Shaping a nanobody against a DUF1659 domain-containing protein

The starting design was a 118-residue nanobody set against the helical surface and neighboring strand and loops of a DUF1659 domain-containing protein from Bacillota.

Target sequence: MAMENVKEKLALKLELDGGMVNGKQKILSKTFSQIKTTADDGNLHTAAKTIANLQQKSLLKVQKVETTTLINQ

Starting nanobody: QVQLVESGGGLVQPGGSLRLSCAASGFTSPILLMNWYRQVPGQGLEWVTSIESGGSTDYADSVKGRFTVSRDNPKSTVSLQMNSLKPEDTGVYYCMALTFGDEPSLHWGQGTQVTVSS

The two are predicted to dock like this:
């Protein structure tokens, strides 16, 4: 009997290089919720690169954050 | 039909203020962020500010402290309050929306002219 897992929500999280502030690298964290749980990983990464380019900042990290309900039948 | 329509541009004296609006209509995919850009005479397209779906804002150094981006209706209209305007702020201001349904997609407005002159 297979587990039935339900993806409840998905968010795209990314970090951009904000330059140096007081001798430390400033990290600009961005989180975009309300992404379809069926979103393709390649398209998510493209969206992150597009966001970074649109703000003329370097992309440091891209993450997919999922919440999945585990249901045992 | 997807549309972004800018308004609120005009002629203003140095030190003056203008408030631009960007009205979004016809969008079926979620808007992740909305940006303002400007085309300054003799220069390329310059990023001015962003407002993200979650409400976070970011600004180019050249406008920090003078410009404020906000949402009047989180899904429909973005405003750009421009204070302490300088002649170097003169240009055509464009609104842009990044959507993500199944793929990322960019949508641009037609632009609104801002002229700062004595």
């Amino acid at each position: 009997m297979a587990m039935e897992n339900v993806k409840e929500k998905l968010a795209l999280k990314l970090e951009l290089d904000g330059g140096m502030v007081n001798g430390k690298q400033k990290i600009l964290s961005k989180t975009f919720s309300q992404i379809k749980t069926t979103a393709d990983d390649g398209n998510l990464h493209t969206a992150a690169k597009t966001i970074a380019n649109l703000q003329q900042k370097s992309l440091l990290k891209v993450q997919k954050v999922e919440t999945t309900t585990l249901i045992n039948q | 039909q997807v549309q972004l329509v800018e308004s609120g541009g005009g002629l203003v004296q140095p030190g003056g203020s203008l408030r631009l609006s960007c009205a979004a209509s016809g969008f079926t995919s979620p808007i992740l962020l909305m940006n303002w850009y400007r085309q300054v005479p003799g220069q390329g397209l310059e990023w001015v500010t962003s407002i993200e779906s979650g409400g976070s804002t970011d600004y180019a150094d050249s406008v920090k402290g003078r410009f404020t981006v906000s949402r009047d209706n989180p899904k429909s209209t973005v405003s750009l309050q421009m204070n302490s305007l300088k002649p170097e702020d003169t240009g055509v201001y464009y609104c842009m929306a990044l959507t993500f349904g199944d793929e990322p997609s960019l949508h641009w407005g037609q632009g609104t002219q801002v002229t700062v002159s004595s």

Numbering runs sequentially along each chain, not by an antibody scheme. In CDR3, Phe100 lay among the target's Ile35, Ala39, Asn43, Leu44 and Ala47. CDR1 and CDR2 met the target's strand at Phe32, while framework residues Tyr37 and Trp47 covered its Leu54 to Gln56. All structures and binding outcomes here were computed, and none was measured. Each step made substitutions in the template, the best nanobody so far, and was compared with it.

The first step was Asp102Phe + Glu103Gly in CDR3. Asp102 had formed a salt bridge with the target's Lys36, and Glu103 had grazed its Asn43. The pair was predicted to be harmful. Phe102 kept a backbone hydrogen bond to Asn43 but lost the charge pairing, a plausible cost, though glycine may also have loosened the loop.

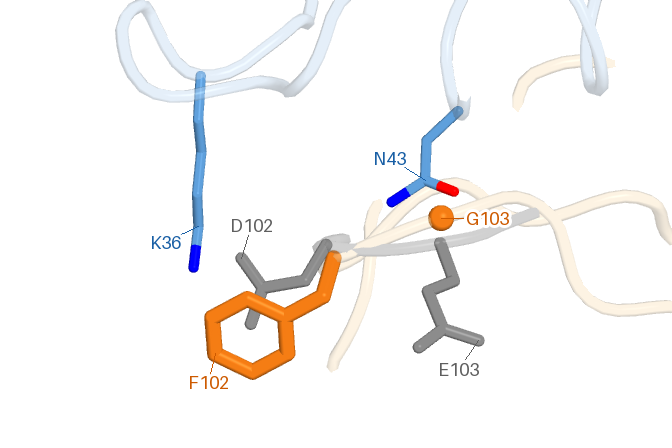
Asp102Phe + Glu103Gly near the target's Lys36 and Asn43, with old side chains gray, new ones orange and target residues blue. Only one of the repeated predictions is pictured each time, with dashes for its possible hydrogen bonds; the text goes by what most predictions agree on, which may be fewer bonds.

Leu32Ala + Glu52Asn changed a CDR1 leucine resting on the target's Phe32 and Ile35, and a CDR2 glutamate that touched Phe32 and paired with Lys30. The prediction was very harmful, with no reliable placement of the nanobody. Removing nonpolar surface and charge together may have undermined its hold on the strand.

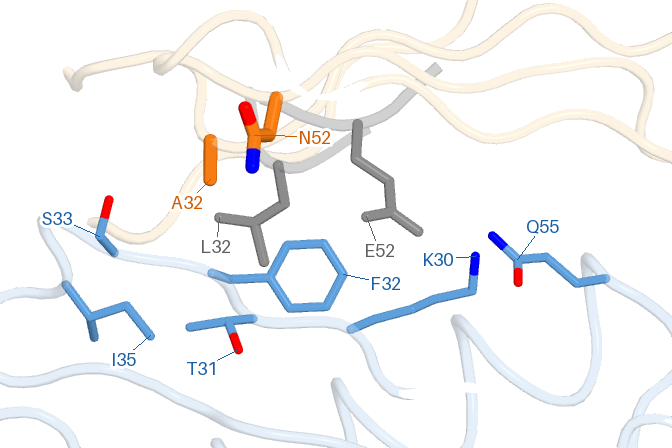
Leu32Ala + Glu52Asn near the target's Lys30, Phe32 and Ile35.

Glu52Asp + Glu103Tyr shortened the partner of the target's Lys30 and replaced the glutamate beside its Asn43. This was predicted to be neutral, and the template stayed. Asp52 kept Phe32 but lost Lys30, while Tyr103 leaned on Asn43. Either the salt bridge was dispensable or gains elsewhere offset it.

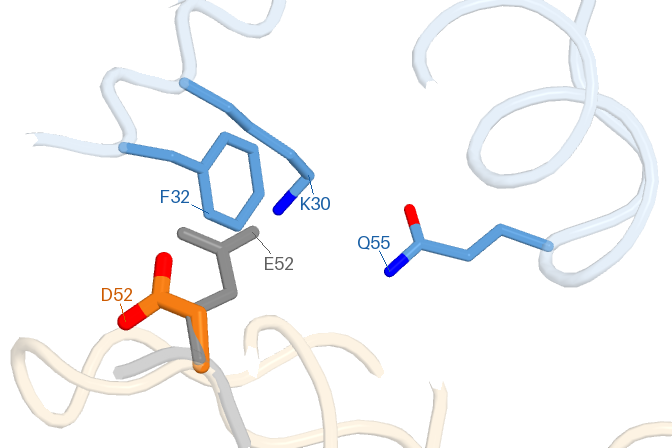
Glu52Asp near the target's Lys30 and Phe32.

Asn35Asp in CDR1 + Ser53Arg in CDR2 replaced residues that only brushed the target's Leu54 and Phe32, respectively. Predicted to be helpful, the pair became the template. Asp35 made little contact, but Arg53 hydrogen-bonded to the backbone of the target's Ser33 and Gln34. Arginine's reach and hydrogen-bond donors offered the likelier explanation, although this step could not separate the substitutions.

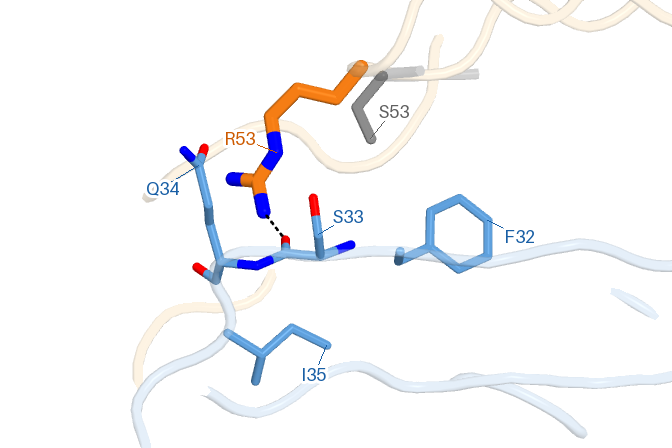
Ser53Arg beside the target's Phe32, Ser33 and Gln34.

Next came Asp35Tyr + Asp58Phe. Asp35 had skimmed the target's Gln55, and Asp58 in CDR2 by now paired with its Lys30. Together they were predicted to be very harmful. Tyr35 contacted Leu54 and Gln55, and Phe58 lay against Lys30, but the salt bridge vanished, as did the hydrogen bond from the nanobody's Ser50 to Gln55. The rings apparently could not replace those polar interactions.

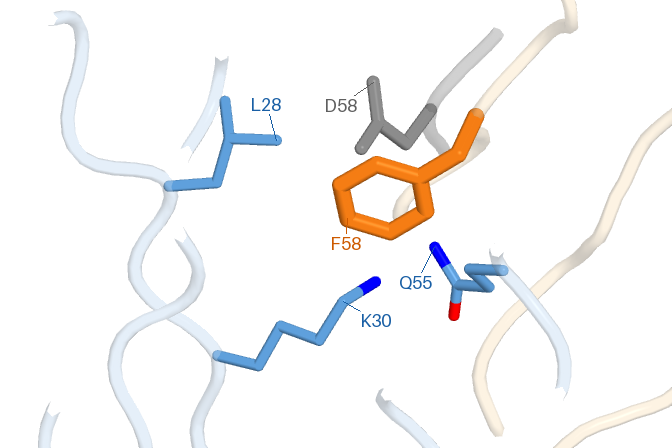
Asp58Phe near the target's Leu28 and Lys30.

Arg53Tyr, made alone, replaced the arginine bonded to the target's Ser33 and Gln34 backbone. It was predicted to be harmful. Tyrosine rested against Gln34 without those bonds, suggesting that hydrogen bonding mattered more here than bulk.

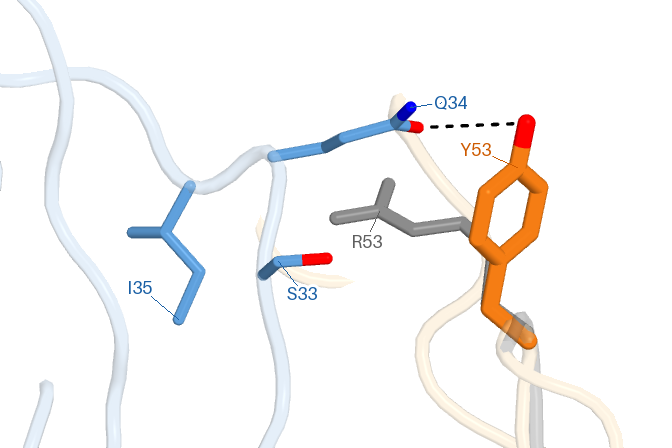
Arg53Tyr beside the target's Ser33 and Gln34.

Leu32Ile + Arg53Val altered that same arginine and the leucine against the target's Phe32. The computed effect was harmful. Ile32 retained Phe32, whereas Val53 scarcely reached Ser33 and Gln34, again pointing to the missing hydrogen bonds.

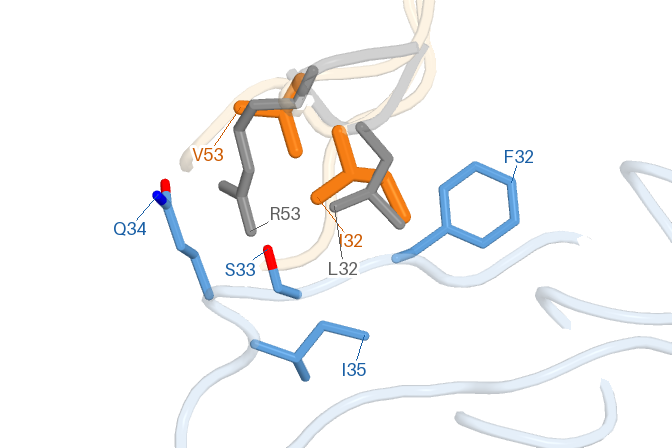
Leu32Ile + Arg53Val near the target's Phe32, Ser33 and Gln34.

In Leu33Asn + Glu103Leu, the CDR1 leucine had lain between the target's Phe32 and Ile51, while the glutamate had hardly met its Asn43. The step was predicted to be severely harmful, and no dependable binding arrangement emerged. A polar amide in a greasy site was the likelier culprit.

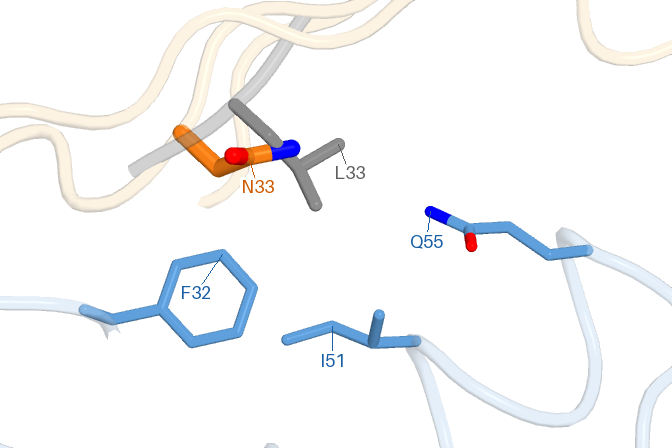
Leu33Asn near the target's Phe32 and Ile51.

Phe100Val + Gly101Asn changed the CDR3 ring nestled between the target's Ile35 and its helix, plus a glycine just touching its Lys36. This was predicted to be very harmful, leaving the complex's geometry uncertain. Valine was probably too small, and losing glycine may have strained the loop.

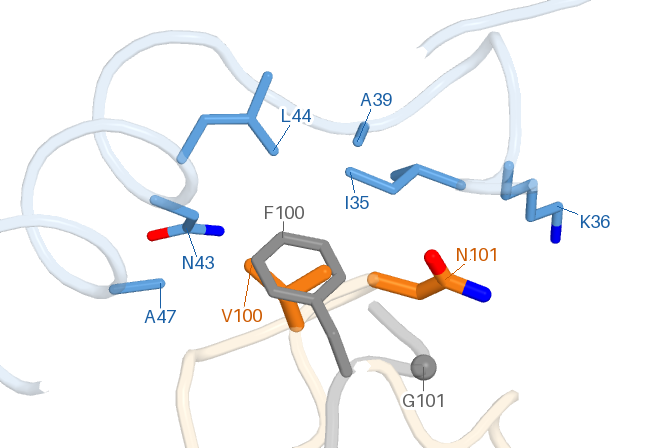
Phe100Val + Gly101Asn near the target's Ile35, Lys36, Leu44 and Ala47.

Asp35Glu + Glu103Arg replaced residues at the fringes of the target's Gln55 and Asn43. The pair came out as harmful in the prediction. Glu35 only grazed Leu54 and Gln55, Arg103 settled against Asn43, and neighboring contacts were both gained and lost. They offered no clear explanation.

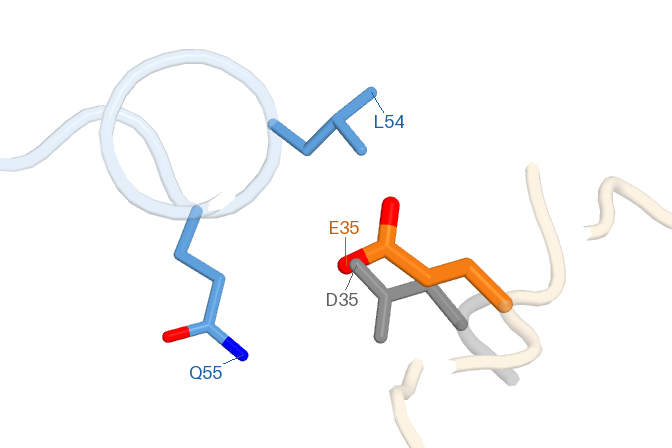
Asp35Glu near the target's Leu54 and Gln55.

Phe100Leu + Gly101Leu returned to the ring in the target's pocket and the glycine by its Lys36. The result was predicted to be harmful. Leu100 kept Ile35 and Asn43 but lost Ala39, Leu44 and Ala47, and Leu101 added little. The pocket seemed to need a larger side chain.

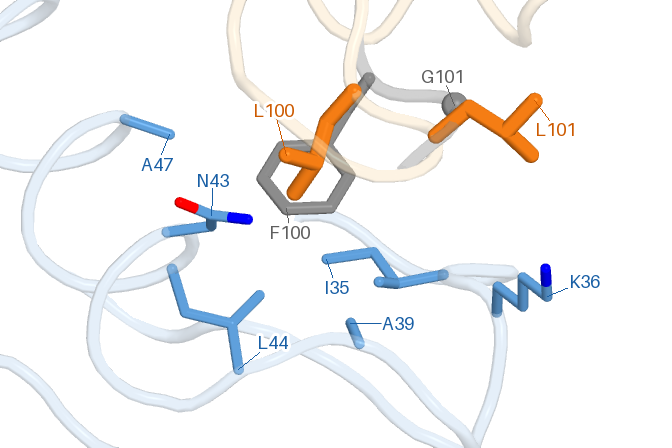
Phe100Leu + Gly101Leu near the target's Ile35, Lys36, Asn43 and Leu44.

Asp35Leu, on its own, replaced the acid that had skimmed the target's Gln55. It was predicted to be helpful and was carried forward. Leu35 sat against the target's Leu54, and the nanobody's Tyr37 regained a hydrogen bond to that residue's backbone. A medium-sized nonpolar group probably suited this leucine neighbor better than a charge.

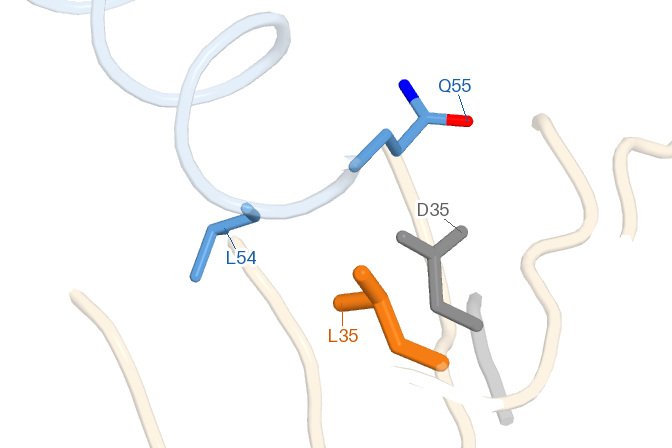
Asp35Leu near the target's Leu54 and Gln55.

Leu35Asn + Glu52Asp changed the partners of the target's Leu54 and Lys30. A harmful effect was predicted. Asn35 made no lasting contact, and Asp52 kept only Phe32. Because Glu52Asp had been tolerated in another pairing, losing the leucine was the likelier cause.

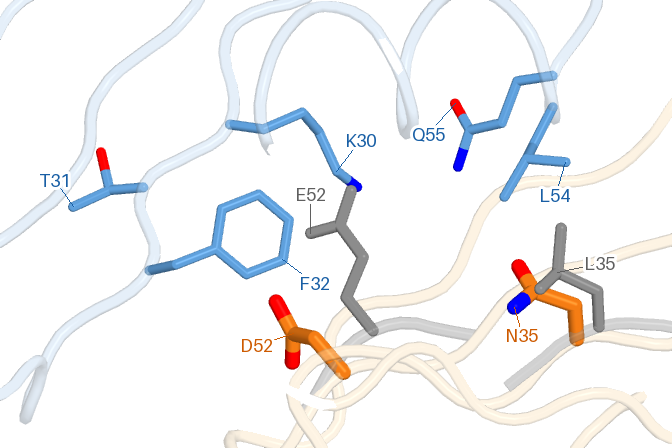
Leu35Asn + Glu52Asp near the target's Lys30, Phe32 and Leu54.

Phe100Tyr + Glu103Ile added a hydroxyl to the ring in the target's pocket and replaced the glutamate bordering its Asn43. The combination was predicted to be harmful. Tyr100 hydrogen-bonded to the Leu44 backbone but lost Ala47, while Ile103 stayed peripheral. The hydroxyl may have shifted the ring from its best fit.

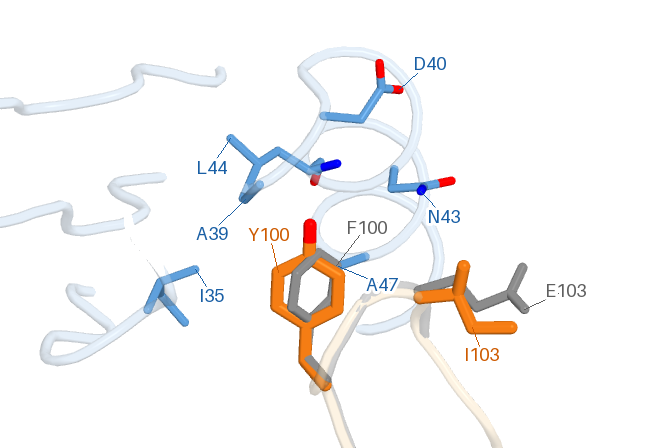
Phe100Tyr + Glu103Ile near the target's Asn43, Leu44 and Ala47.

Asp102Tyr + Leu106Tyr replaced the CDR3 residues that paired with the target's Lys36 and touched its Leu54. Here the predicted harm was large. Tyr102 lay along Lys36 without a salt bridge, and Tyr106 left Leu54, only brushing Thr50. Both losses probably contributed.

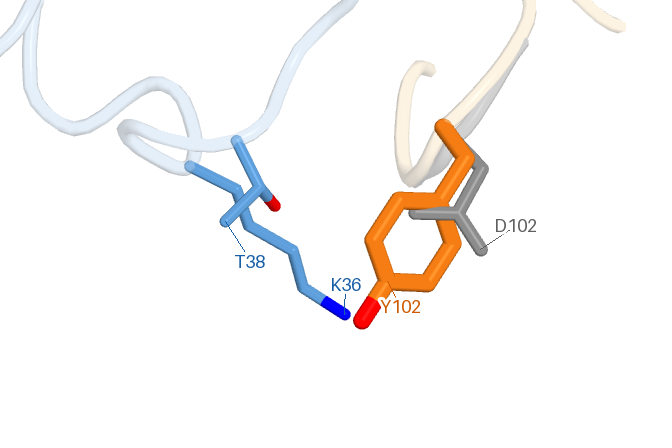
Asp102Tyr near the target's Lys36 and Thr38.

Leu106Ile alone reshaped that contact with the target's Leu54. It was predicted to be harmless but no improvement, so leucine stayed. Ile106 touched both Thr50 and Leu54, suggesting that either aliphatic shape fitted.

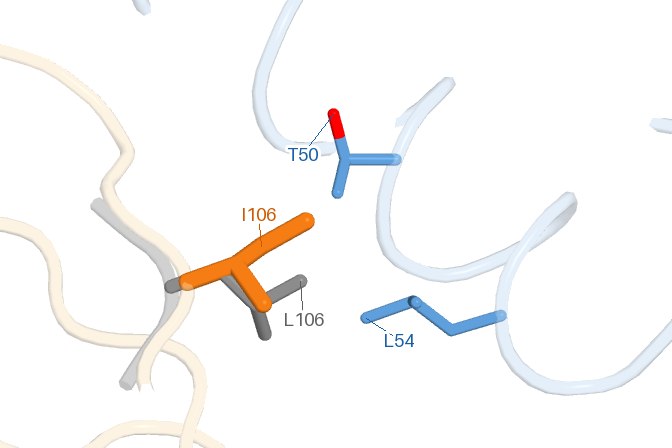
Leu106Ile near the target's Thr50 and Leu54.

Leu32Tyr + Arg53Leu changed the leucine on the target's Phe32 and Ile35 and the arginine bonded to its Ser33 backbone. The pair was predicted to be strongly harmful. Tyr32 kept its contacts and added backbone hydrogen bonds from Ser33 through Ile35, but Leu53 hardly reached Gln34, and the nanobody's Phe100 lost Ala39. The new bonds apparently could not offset losing arginine and disturbing the fit.

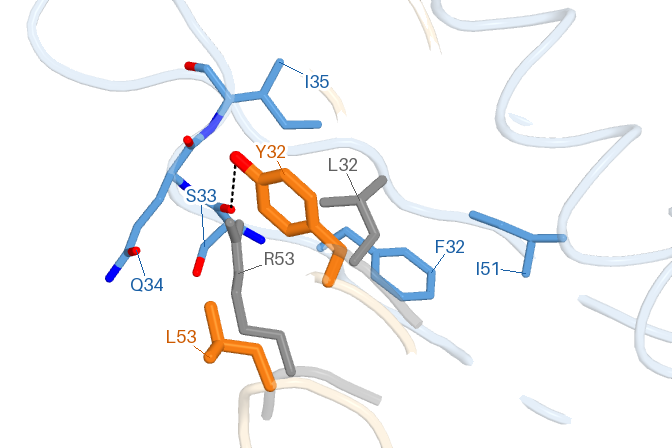
Leu32Tyr + Arg53Leu near the target's Phe32, Ser33, Gln34 and Ile35.

Pro30Ile in CDR1 + Ser56Asp in CDR2 replaced residues with no persistent target contact. The pair was predicted to be helpful and became the template. Ile30 met the target's Ile35, Asp56 paired with its Lys30, and the nanobody's Asp58 switched from Lys30 to the target's Lys57. Arg53 now bonded to Gln34 in place of Ser33. Either the nonpolar contact or the added charge pairing could have supplied the gain.

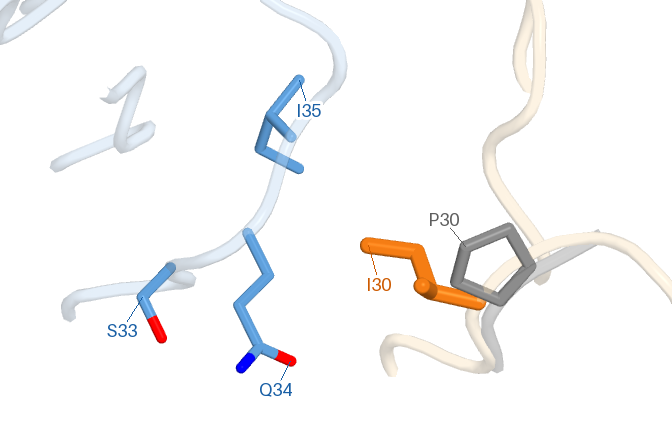
Pro30Ile near the target's Ser33, Gln34 and Ile35.

That design was the best overall, carrying Pro30Ile + Asn35Leu + Ser53Arg + Ser56Asp relative to the start. Its interface was modelled with confidence, and its predicted binding was far better than the starting design's.

Final nanobody: QVQLVESGGGLVQPGGSLRLSCAASGFTSIILLMLWYRQVPGQGLEWVTSIERGGDTDYADSVKGRFTVSRDNPKSTVSLQMNSLKPEDTGVYYCMALTFGDEPSLHWGQGTQVTVSS

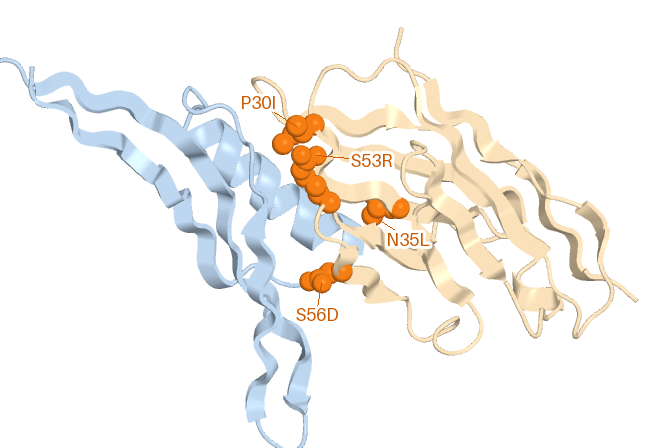
The final complex, with the target pale blue, the nanobody pale orange and side chains that differ from the start as orange spheres.

For this target, the predictions favored a nonpolar core bordered by matched polar groups. Nanobody position 100 did best as phenylalanine, between the target's Ile35 and its helix. Aliphatic side chains at nanobody positions 30, 32, 33, 35 and 106 covered the target's Phe32, Ile35, Ile51 and Leu54. At the border, the predictions favored arginine at 53 to hydrogen-bond with the target's Ser33 and Gln34 loop, and acids at 52, 56, 58 and 102 facing its Lys30, Lys57 and Lys36, with some latitude at 52. They argued against shrinking the core residues or making them polar, replacing Arg53, and trading salt bridges for aromatic rings. Most of these preferences rested on paired substitutions, and the clearest single-position evidence was for Leu35 and Arg53.